User: The target is a STAS domain-containing protein from Streptomyces: MSLPSYPLAGRRVIKVYDVIDIGTMARVESELFPLIRDCSARGVVIDLHAPLLTSTGIDLLLAARDLAVRHGLAWSVVARRPAPHRVTAITGTTYALGLCADLKDALRIATPPTGRC
The starting antibody Fv, numbered sequentially along each chain, is: VH: QVQLQQSGPGLVKPSQTLSLTCGISGDSIPGSIIFYNWLRQSPSRGLEWLGRTLVSERPRNDYAVSMKSRITINPDTSRNQFSLQLNSVTPEDTAVYYCARLQFDVDEDHSGLYQVWGRGTLVTVSS VL: QSVLTQPPSASGTPGQRVTISCSGSSSNIGSGGVNWYQQVPGKPPKLLIYYNSDRPSGVSDRFSGSKSGTSASLAISGLQSEDEADYYCEAWDDSLRGIVFGGGTKLTVL

Folding the sequences together gives this model.
Amino acid sequence: MSLPSYPLAGRRVIKVYDVIDIGTMARVESELFPLIRDCSARGVVIDLHAPLLTSTGIDLLLAARDLAVRHGLAWSVVARRPAPHRVTAITGTTYALGLCADLKDALRIATPPTGRC
Amino acid sequence: QVQLQQSGPGLVKPSQTLSLTCGISGDSIPGSIIFYNWLRQSPSRGLEWLGRTLVSERPRNDYAVSMKSRITINPDTSRNQFSLQLNSVTPEDTAVYYCARLQFDVDEDHSGLYQVWGRGTLVTVSS
Amino acid sequence: QSVLTQPPSASGTPGQRVTISCSGSSSNIGSGGVNWYQQVPGKPPKLLIYYNSDRPSGVSDRFSGSKSGTSASLAISGLQSEDEADYYCEAWDDSLRGIVFGGGTKLTVL
Repeated sequence: MSLPSYPLAGRRVIKVYDVIDIGTMARVESELFPLIRDCSARGVVIDLHAPLLTSTGIDLLLAARDLAVRHGLAWSVVARRPAPHRVTAITGTTYALGLCADLKDALRIATPPTGRC
Repeated sequence: QVQLQQSGPGLVKPSQTLSLTCGISGDSIPGSIIFYNWLRQSPSRGLEWLGRTLVSERPRNDYAVSMKSRITINPDTSRNQFSLQLNSVTPEDTAVYYCARLQFDVDEDHSGLYQVWGRGTLVTVSS
Repeated sequence: QSVLTQPPSASGTPGQRVTISCSGSSSNIGSGGVNWYQQVPGKPPKLLIYYNSDRPSGVSDRFSGSKSGTSASLAISGLQSEDEADYYCEAWDDSLRGIVFGGGTKLTVL
């Protein structure tokens, strides 16, 4: 079963509902990375609905970002829940992940991510 | 409890490479977000962040822009340590150098930040 | 010059409430969280407050933090002689892509 995705404003929006942890990371990677590798749009937006962001989630999302950058794709992450925003603010990882509060801000990113939205 | 033990030379000549090592001992909590940091402090410049590495299967380094051309931070999980290399030092690099470990535990009900610092190593850059 | 601006000194008498300010910009305090450190002479800094107002386990509730716009404040209530130390604010800066510190405030307990 592949992750839900749809086109929007020249981006491929990929929805992630599960918490990315030790038990889910292999499945999420196997579904997410092909969508990035085969993306014909100008960029990728990860629409993160998961209630938590763990170290495993950060690692996987950073690997996905690196893949997107290697393919010349714009990259951003929209976190829908409060906890991912708090975790990234406390740990100082907002810039590295390209984390945005909403889809409008994510769509303004025209090139590979360079920091906060 | 996690403890950090710093080691490295206290005197380095100008133009040489400063190398410091930080050993890590104690327990750790699986699933935590962990950063290893290097910092320094001098009377003239105060407290400065030099860089950090994210502990993961795909480590990522963030370096202070002012240091980026001269600095390397290397984790070594097999030895429970991480190191700092700073190339082409000058007397302006004289400072007390600190390693620090930031740990953030993520839980649905609770989250907490835990931070441990080494005792510091005075490094003098002088002929 | 420090990216974050703190007063160089502050003072108070035992039992008093003292505040220490930290002034930044939209690229640091204005867009992210602020941490506060205490440093007793001869020791490394110790984290007092993270993410504007949160206290690590083991830090007294006499210490509190707040943020407004591009500025932050550390408050120490019920001032005690052992609170005499240097205090630093810290934040992530988006423009510099790194952690920045204030110049520190020396607190004297009279």

Advisor: All structures and binding effects here are model predictions, not experimental findings.

User: Where does heavy I33Y stand relative to the starting template in binding the target?

Advisor: Level with it, by prediction. Heavy Ile33 in CDR-H1 rests against target Thr54, Ser55, Ile58 and Thr91. Tyrosine keeps these, reaches target Val87 and hydrogen bonds to the Thr54 backbone, but heavy Leu113 loses target Ile90. Gains and losses may cancel, and the template stays.

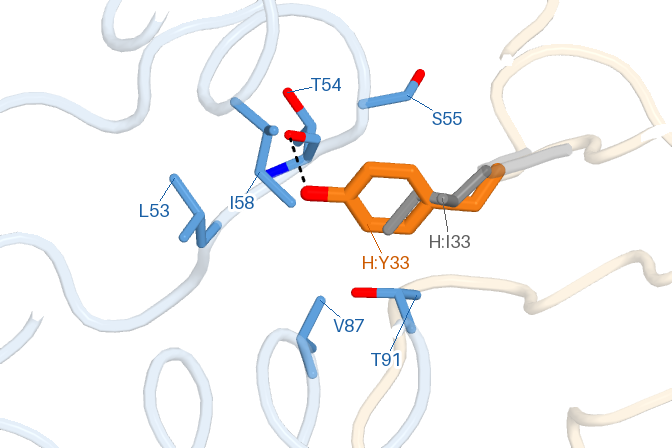
Heavy I33Y, with the old side chain gray, the new one orange and target residues, including Thr54, Ile58 and Val87, blue. Each close-up shows one of several predicted models, with close polar atoms joined by dashes; the text follows the consensus of the predictions, so the two can differ.

User: After heavy S111T, does the binder bind more or less avidly?

Advisor: Less avidly, the model suggests. Heavy Ser111 in CDR-H3 only grazes target Arg86, and the threonine design cannot be placed reliably. So faint a contact does not explain the decline. Serine stays.

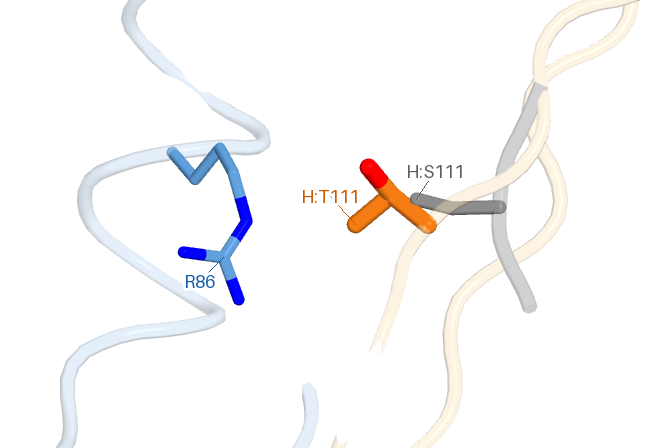
Heavy S111T beside target Arg86.

User: Would heavy R52W/D107N hurt how this binder sticks?

Advisor: Yes, it's predicted to hurt badly. Heavy Arg52 in CDR-H2 hydrogen bonds to the backbone of target Thr91 and Gly92, while heavy Asp107 in CDR-H3 just brushes target Leu52. The new binding geometry is uncertain. Tryptophan probably cannot reproduce arginine's bonds to backbone carbonyls, though either change could contribute. Both are dropped.

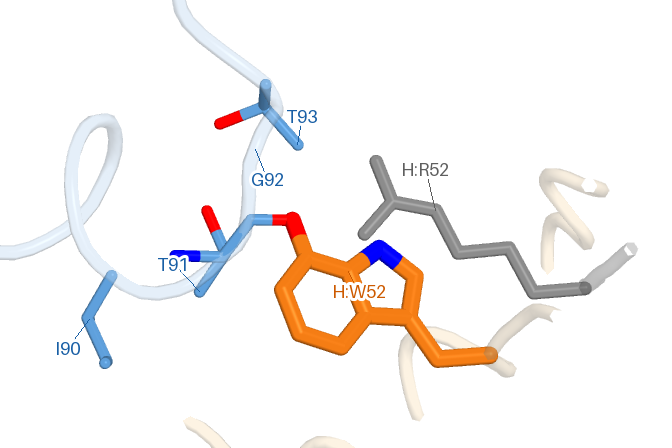
Heavy R52W near target Thr91 and Gly92.

User: Describe the predicted binding consequence of light D54F.

Advisor: None. Light Asp54 in CDR-L2 forms a salt bridge with target Arg86, whereas phenylalanine finds no lasting partner. That suggests the bridge adds little, as is common when water competes for the charges. The template is unchanged.

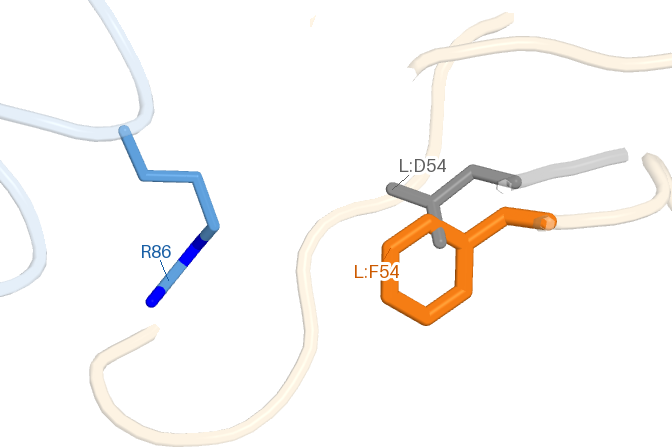
Light D54F with target Arg86.

User: Will heavy S56T/light W92F let the binder engage more strongly?

Advisor: Yes, more strongly in the model. Heavy Ser56 in CDR-H2 lies against target Asp59, and threonine adds a hydrogen bond to it, perhaps because its methyl group helps orient the hydroxyl. Light position 92 in CDR-L3 skims target Gly92 with either ring. The new bond is a plausible cause, but the changes come together, and both enter the template.

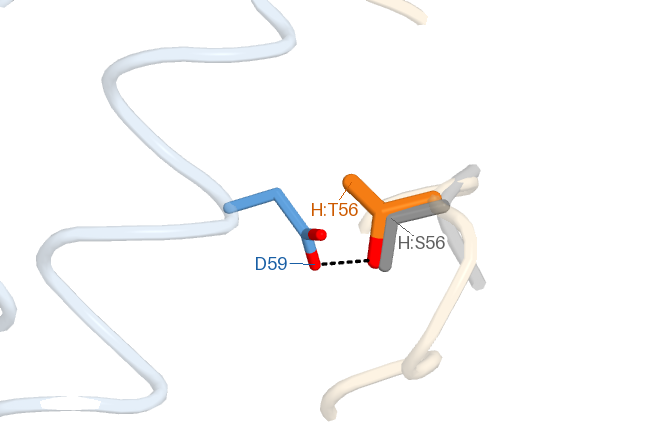
Heavy S56T beside target Asp59.

User: Where does heavy I33R/light Y50D stand relative to this template?

Advisor: Far behind it in predicted binding. Heavy Ile33 contacts target Ser55, Ile58 and Thr91, and light framework Tyr50 leans on target Ile90. No dependable arrangement emerges for the new design. Putting charges against these largely nonpolar surfaces is probably costly, although the blame cannot be divided. Neither change is kept.

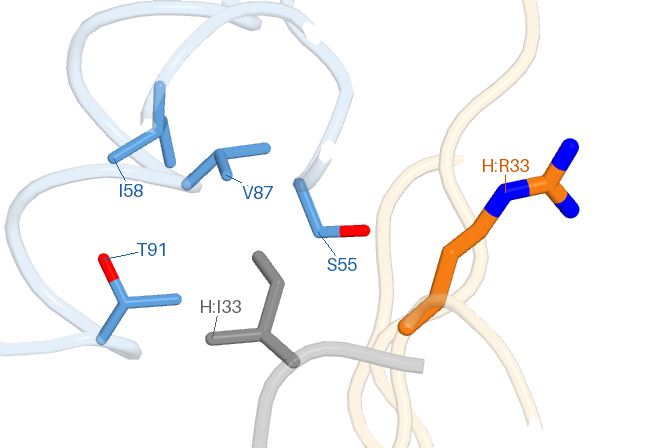
Heavy I33R among target Ser55, Ile58, Val87 and Thr91.

User: After heavy F104L, does the antibody bind more or less avidly?

Advisor: Far more avidly, according to the prediction. Leucine at this CDR-H3 position covers target Val87 and Ile90, as phenylalanine does. In addition, heavy Val106 now meets target Val87, and heavy Ser111 gains a backbone hydrogen bond with target Arg86. The smaller hydrophobic side chain may let the loop settle closer. This becomes the template.

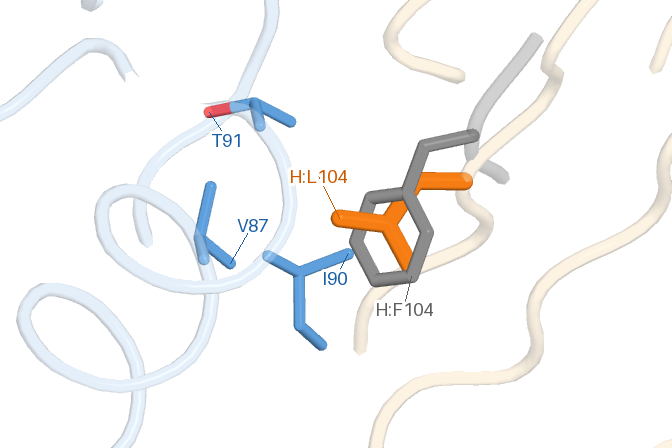
Heavy F104L with target Val87, Ile90 and Thr91.

User: Would heavy R52S/light S27T hurt binding?

Advisor: Yes, a large loss is expected. Heavy Ser52 lacks arginine's bonds to the target Thr91 and Gly92 backbone, and light position 27 in CDR-L1 gives up a marginal touch on target Arg116. The binder shifts: heavy Ile33 trades target Ile58 for Val87, and target Asp59 loses contacts with heavy Arg58 while pairing with heavy Arg60. Both designs replacing heavy Arg52 fare poorly, which points to that arginine without isolating it. The template stays.

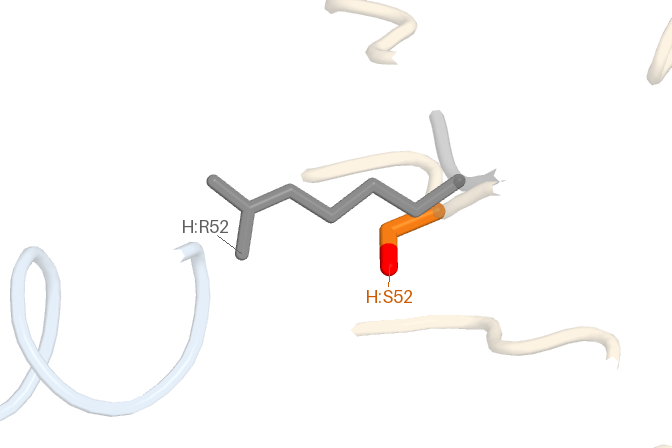
Heavy R52S, with the old binder overlaid on the new pose and no target residue near enough to draw.

User: What is the predicted consequence of heavy E57L/light F92W?

Advisor: Improvement. Heavy Glu57 in CDR-H2 sits at the edge of target Asp59, and leucine lightly touches both that residue and target Met25. Light position 92 returns to tryptophan, resting on target Gly92 before and after. The contacts change little, so relief of repulsion between the acids is only a possible explanation. Both changes carry forward.

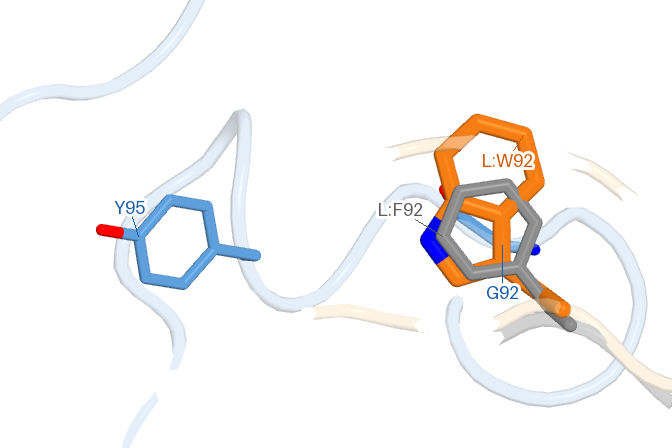
Light F92W near target Gly92 and Tyr95.

User: Will heavy T56K/light D54K let the binder engage more strongly?

Advisor: No, far less strongly, by prediction. Heavy Lys56 lies against target Ser55, abandoning threonine's hydrogen bond to Asp59. Light Lys54 loses the bridge to target Arg86 and may repel it. New contacts, including a salt bridge from heavy Glu108 to target Arg81, do not compensate. Since light D54F is tolerated, the missing Arg86 bridge alone is an unlikely cause. Neither lysine is kept.

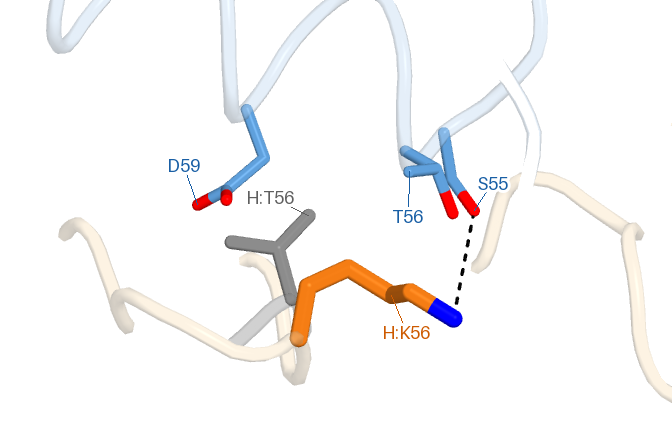
Heavy T56K with target Ser55, Thr56 and Asp59.

User: Where does heavy R58N/L113W stand relative to the template?

Advisor: Behind it in computed binding. Heavy Arg58 in CDR-H2 forms salt bridges with target Glu29 and Asp59 and touches Ala63. Asparagine still hydrogen bonds to Asp59 but has no charge to pair. In CDR-H3, heavy Trp113 keeps leucine's contact with target Ile90 and adds Thr91. The lost charge pairing probably outweighs the extra packing, and the template stands.

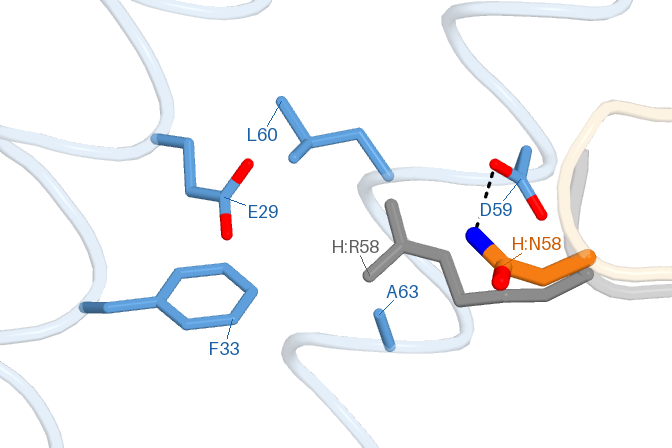
Heavy R58N near target Glu29, Asp59 and Ala63.

User: After heavy R58N/R60L, is binding more or less avid?

Advisor: Much less avid in the model. Heavy Asn58 again bonds to target Asp59 without the salt bridges. Heavy Arg60, also in CDR-H2, lies on target Leu62 and pairs with Asp66, despite nearby Arg65. Leucine keeps Leu62 and reaches target Ala96 but loses that pairing. Removing both positive charges from this acidic face likely explains the drop. Both arginines stay.

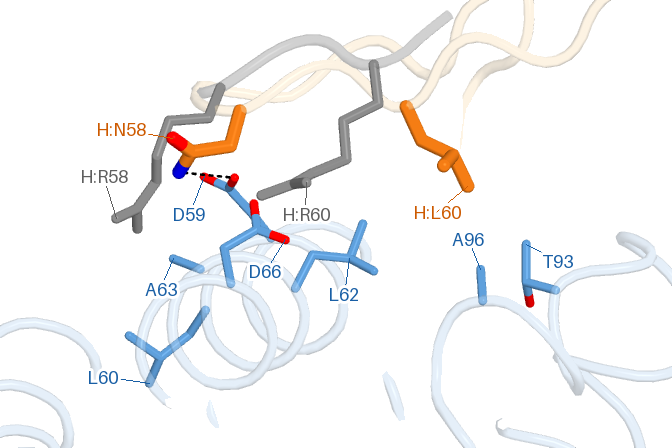
Heavy R58N/R60L with target Asp59, Leu62, Asp66 and Ala96.

User: Would heavy T56D/L57F hurt how the binder sticks?

Advisor: Yes, it's predicted to hurt greatly. Heavy Asp56 loses threonine's hold on target Asp59, plausibly through charge repulsion. Heavy Phe57 meets target Met25 more fully than leucine does, but heavy Ile33 comes away from target Ile58. The separate effects are unknown, and neither change is adopted.

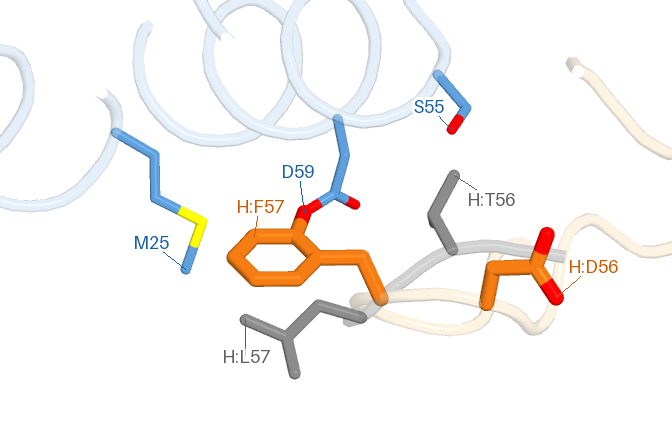
Heavy T56D/L57F near target Met25, Ser55 and Asp59.

User: Briefly describe the binding consequence of heavy R58E/L113I.

Advisor: A steep predicted decline. Heavy Glu58 loses arginine's bridges to target Glu29 and Asp59 and scarcely reaches the latter. Heavy Ile113 keeps only a trace of leucine's contact with target Ile90. An acid facing acids and looser packing could both contribute. The template is retained.

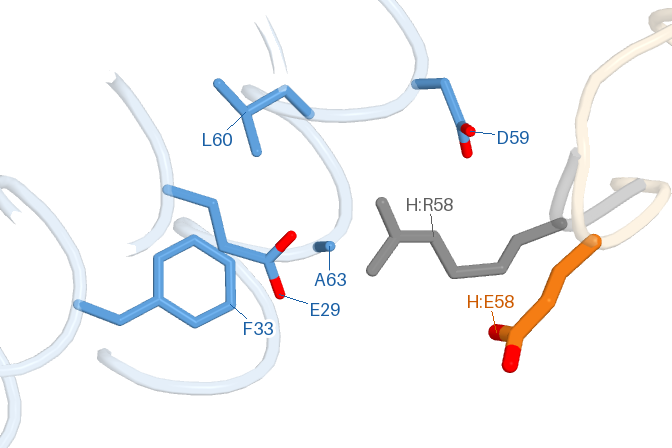
Heavy R58E with target Glu29, Asp59 and Ala63.

User: Which design is best overall?

Advisor: The one carrying heavy S56T/E57L/F104L, with the light chain back at its starting sequence. It is predicted to bind far better than the start, with a confidently modelled interface: VH: QVQLQQSGPGLVKPSQTLSLTCGISGDSIPGSIIFYNWLRQSPSRGLEWLGRTLVTLRPRNDYAVSMKSRITINPDTSRNQFSLQLNSVTPEDTAVYYCARLQLDVDEDHSGLYQVWGRGTLVTVSS VL: QSVLTQPPSASGTPGQRVTISCSGSSSNIGSGGVNWYQQVPGKPPKLLIYYNSDRPSGVSDRFSGSKSGTSASLAISGLQSEDEADYYCEAWDDSLRGIVFGGGTKLTVL

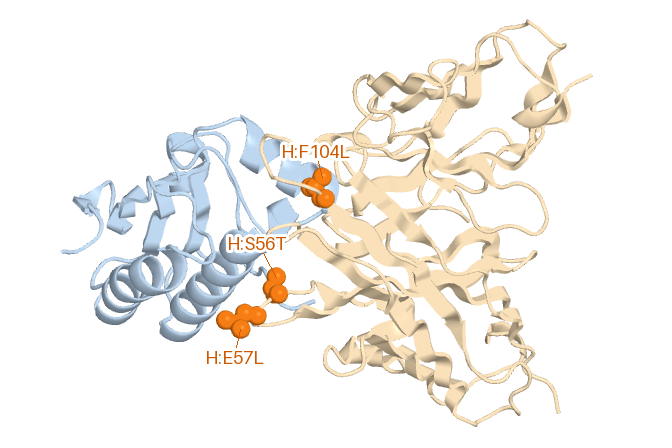
The final complex, with the target pale blue, the binder pale orange and side chains differing from the start as orange spheres.

User: What does this target want from a binder?

Advisor: The predictions favor hydrophobic packing on target Val87 and Ile90. Leucine rather than phenylalanine at heavy 104 is the clearest single gain, and heavy Val106, heavy Leu113, light Tyr50 and light Tyr51 share that patch. Nearby, heavy 33 accepts isoleucine or tyrosine against target Ile58.

They also favor heavy Arg58 and Arg60 facing target Glu29, Asp59 and Asp66, a small hydrogen bond donor such as heavy Thr56, an uncharged heavy Leu57, and heavy Arg52 reaching the target Thr91 and Gly92 backbone. These preferences come from paired changes, so they are less certain.

The predictions argue against removing those arginines, placing acids near target Asp59, putting charges against the nonpolar patch, or using threonine at heavy 111.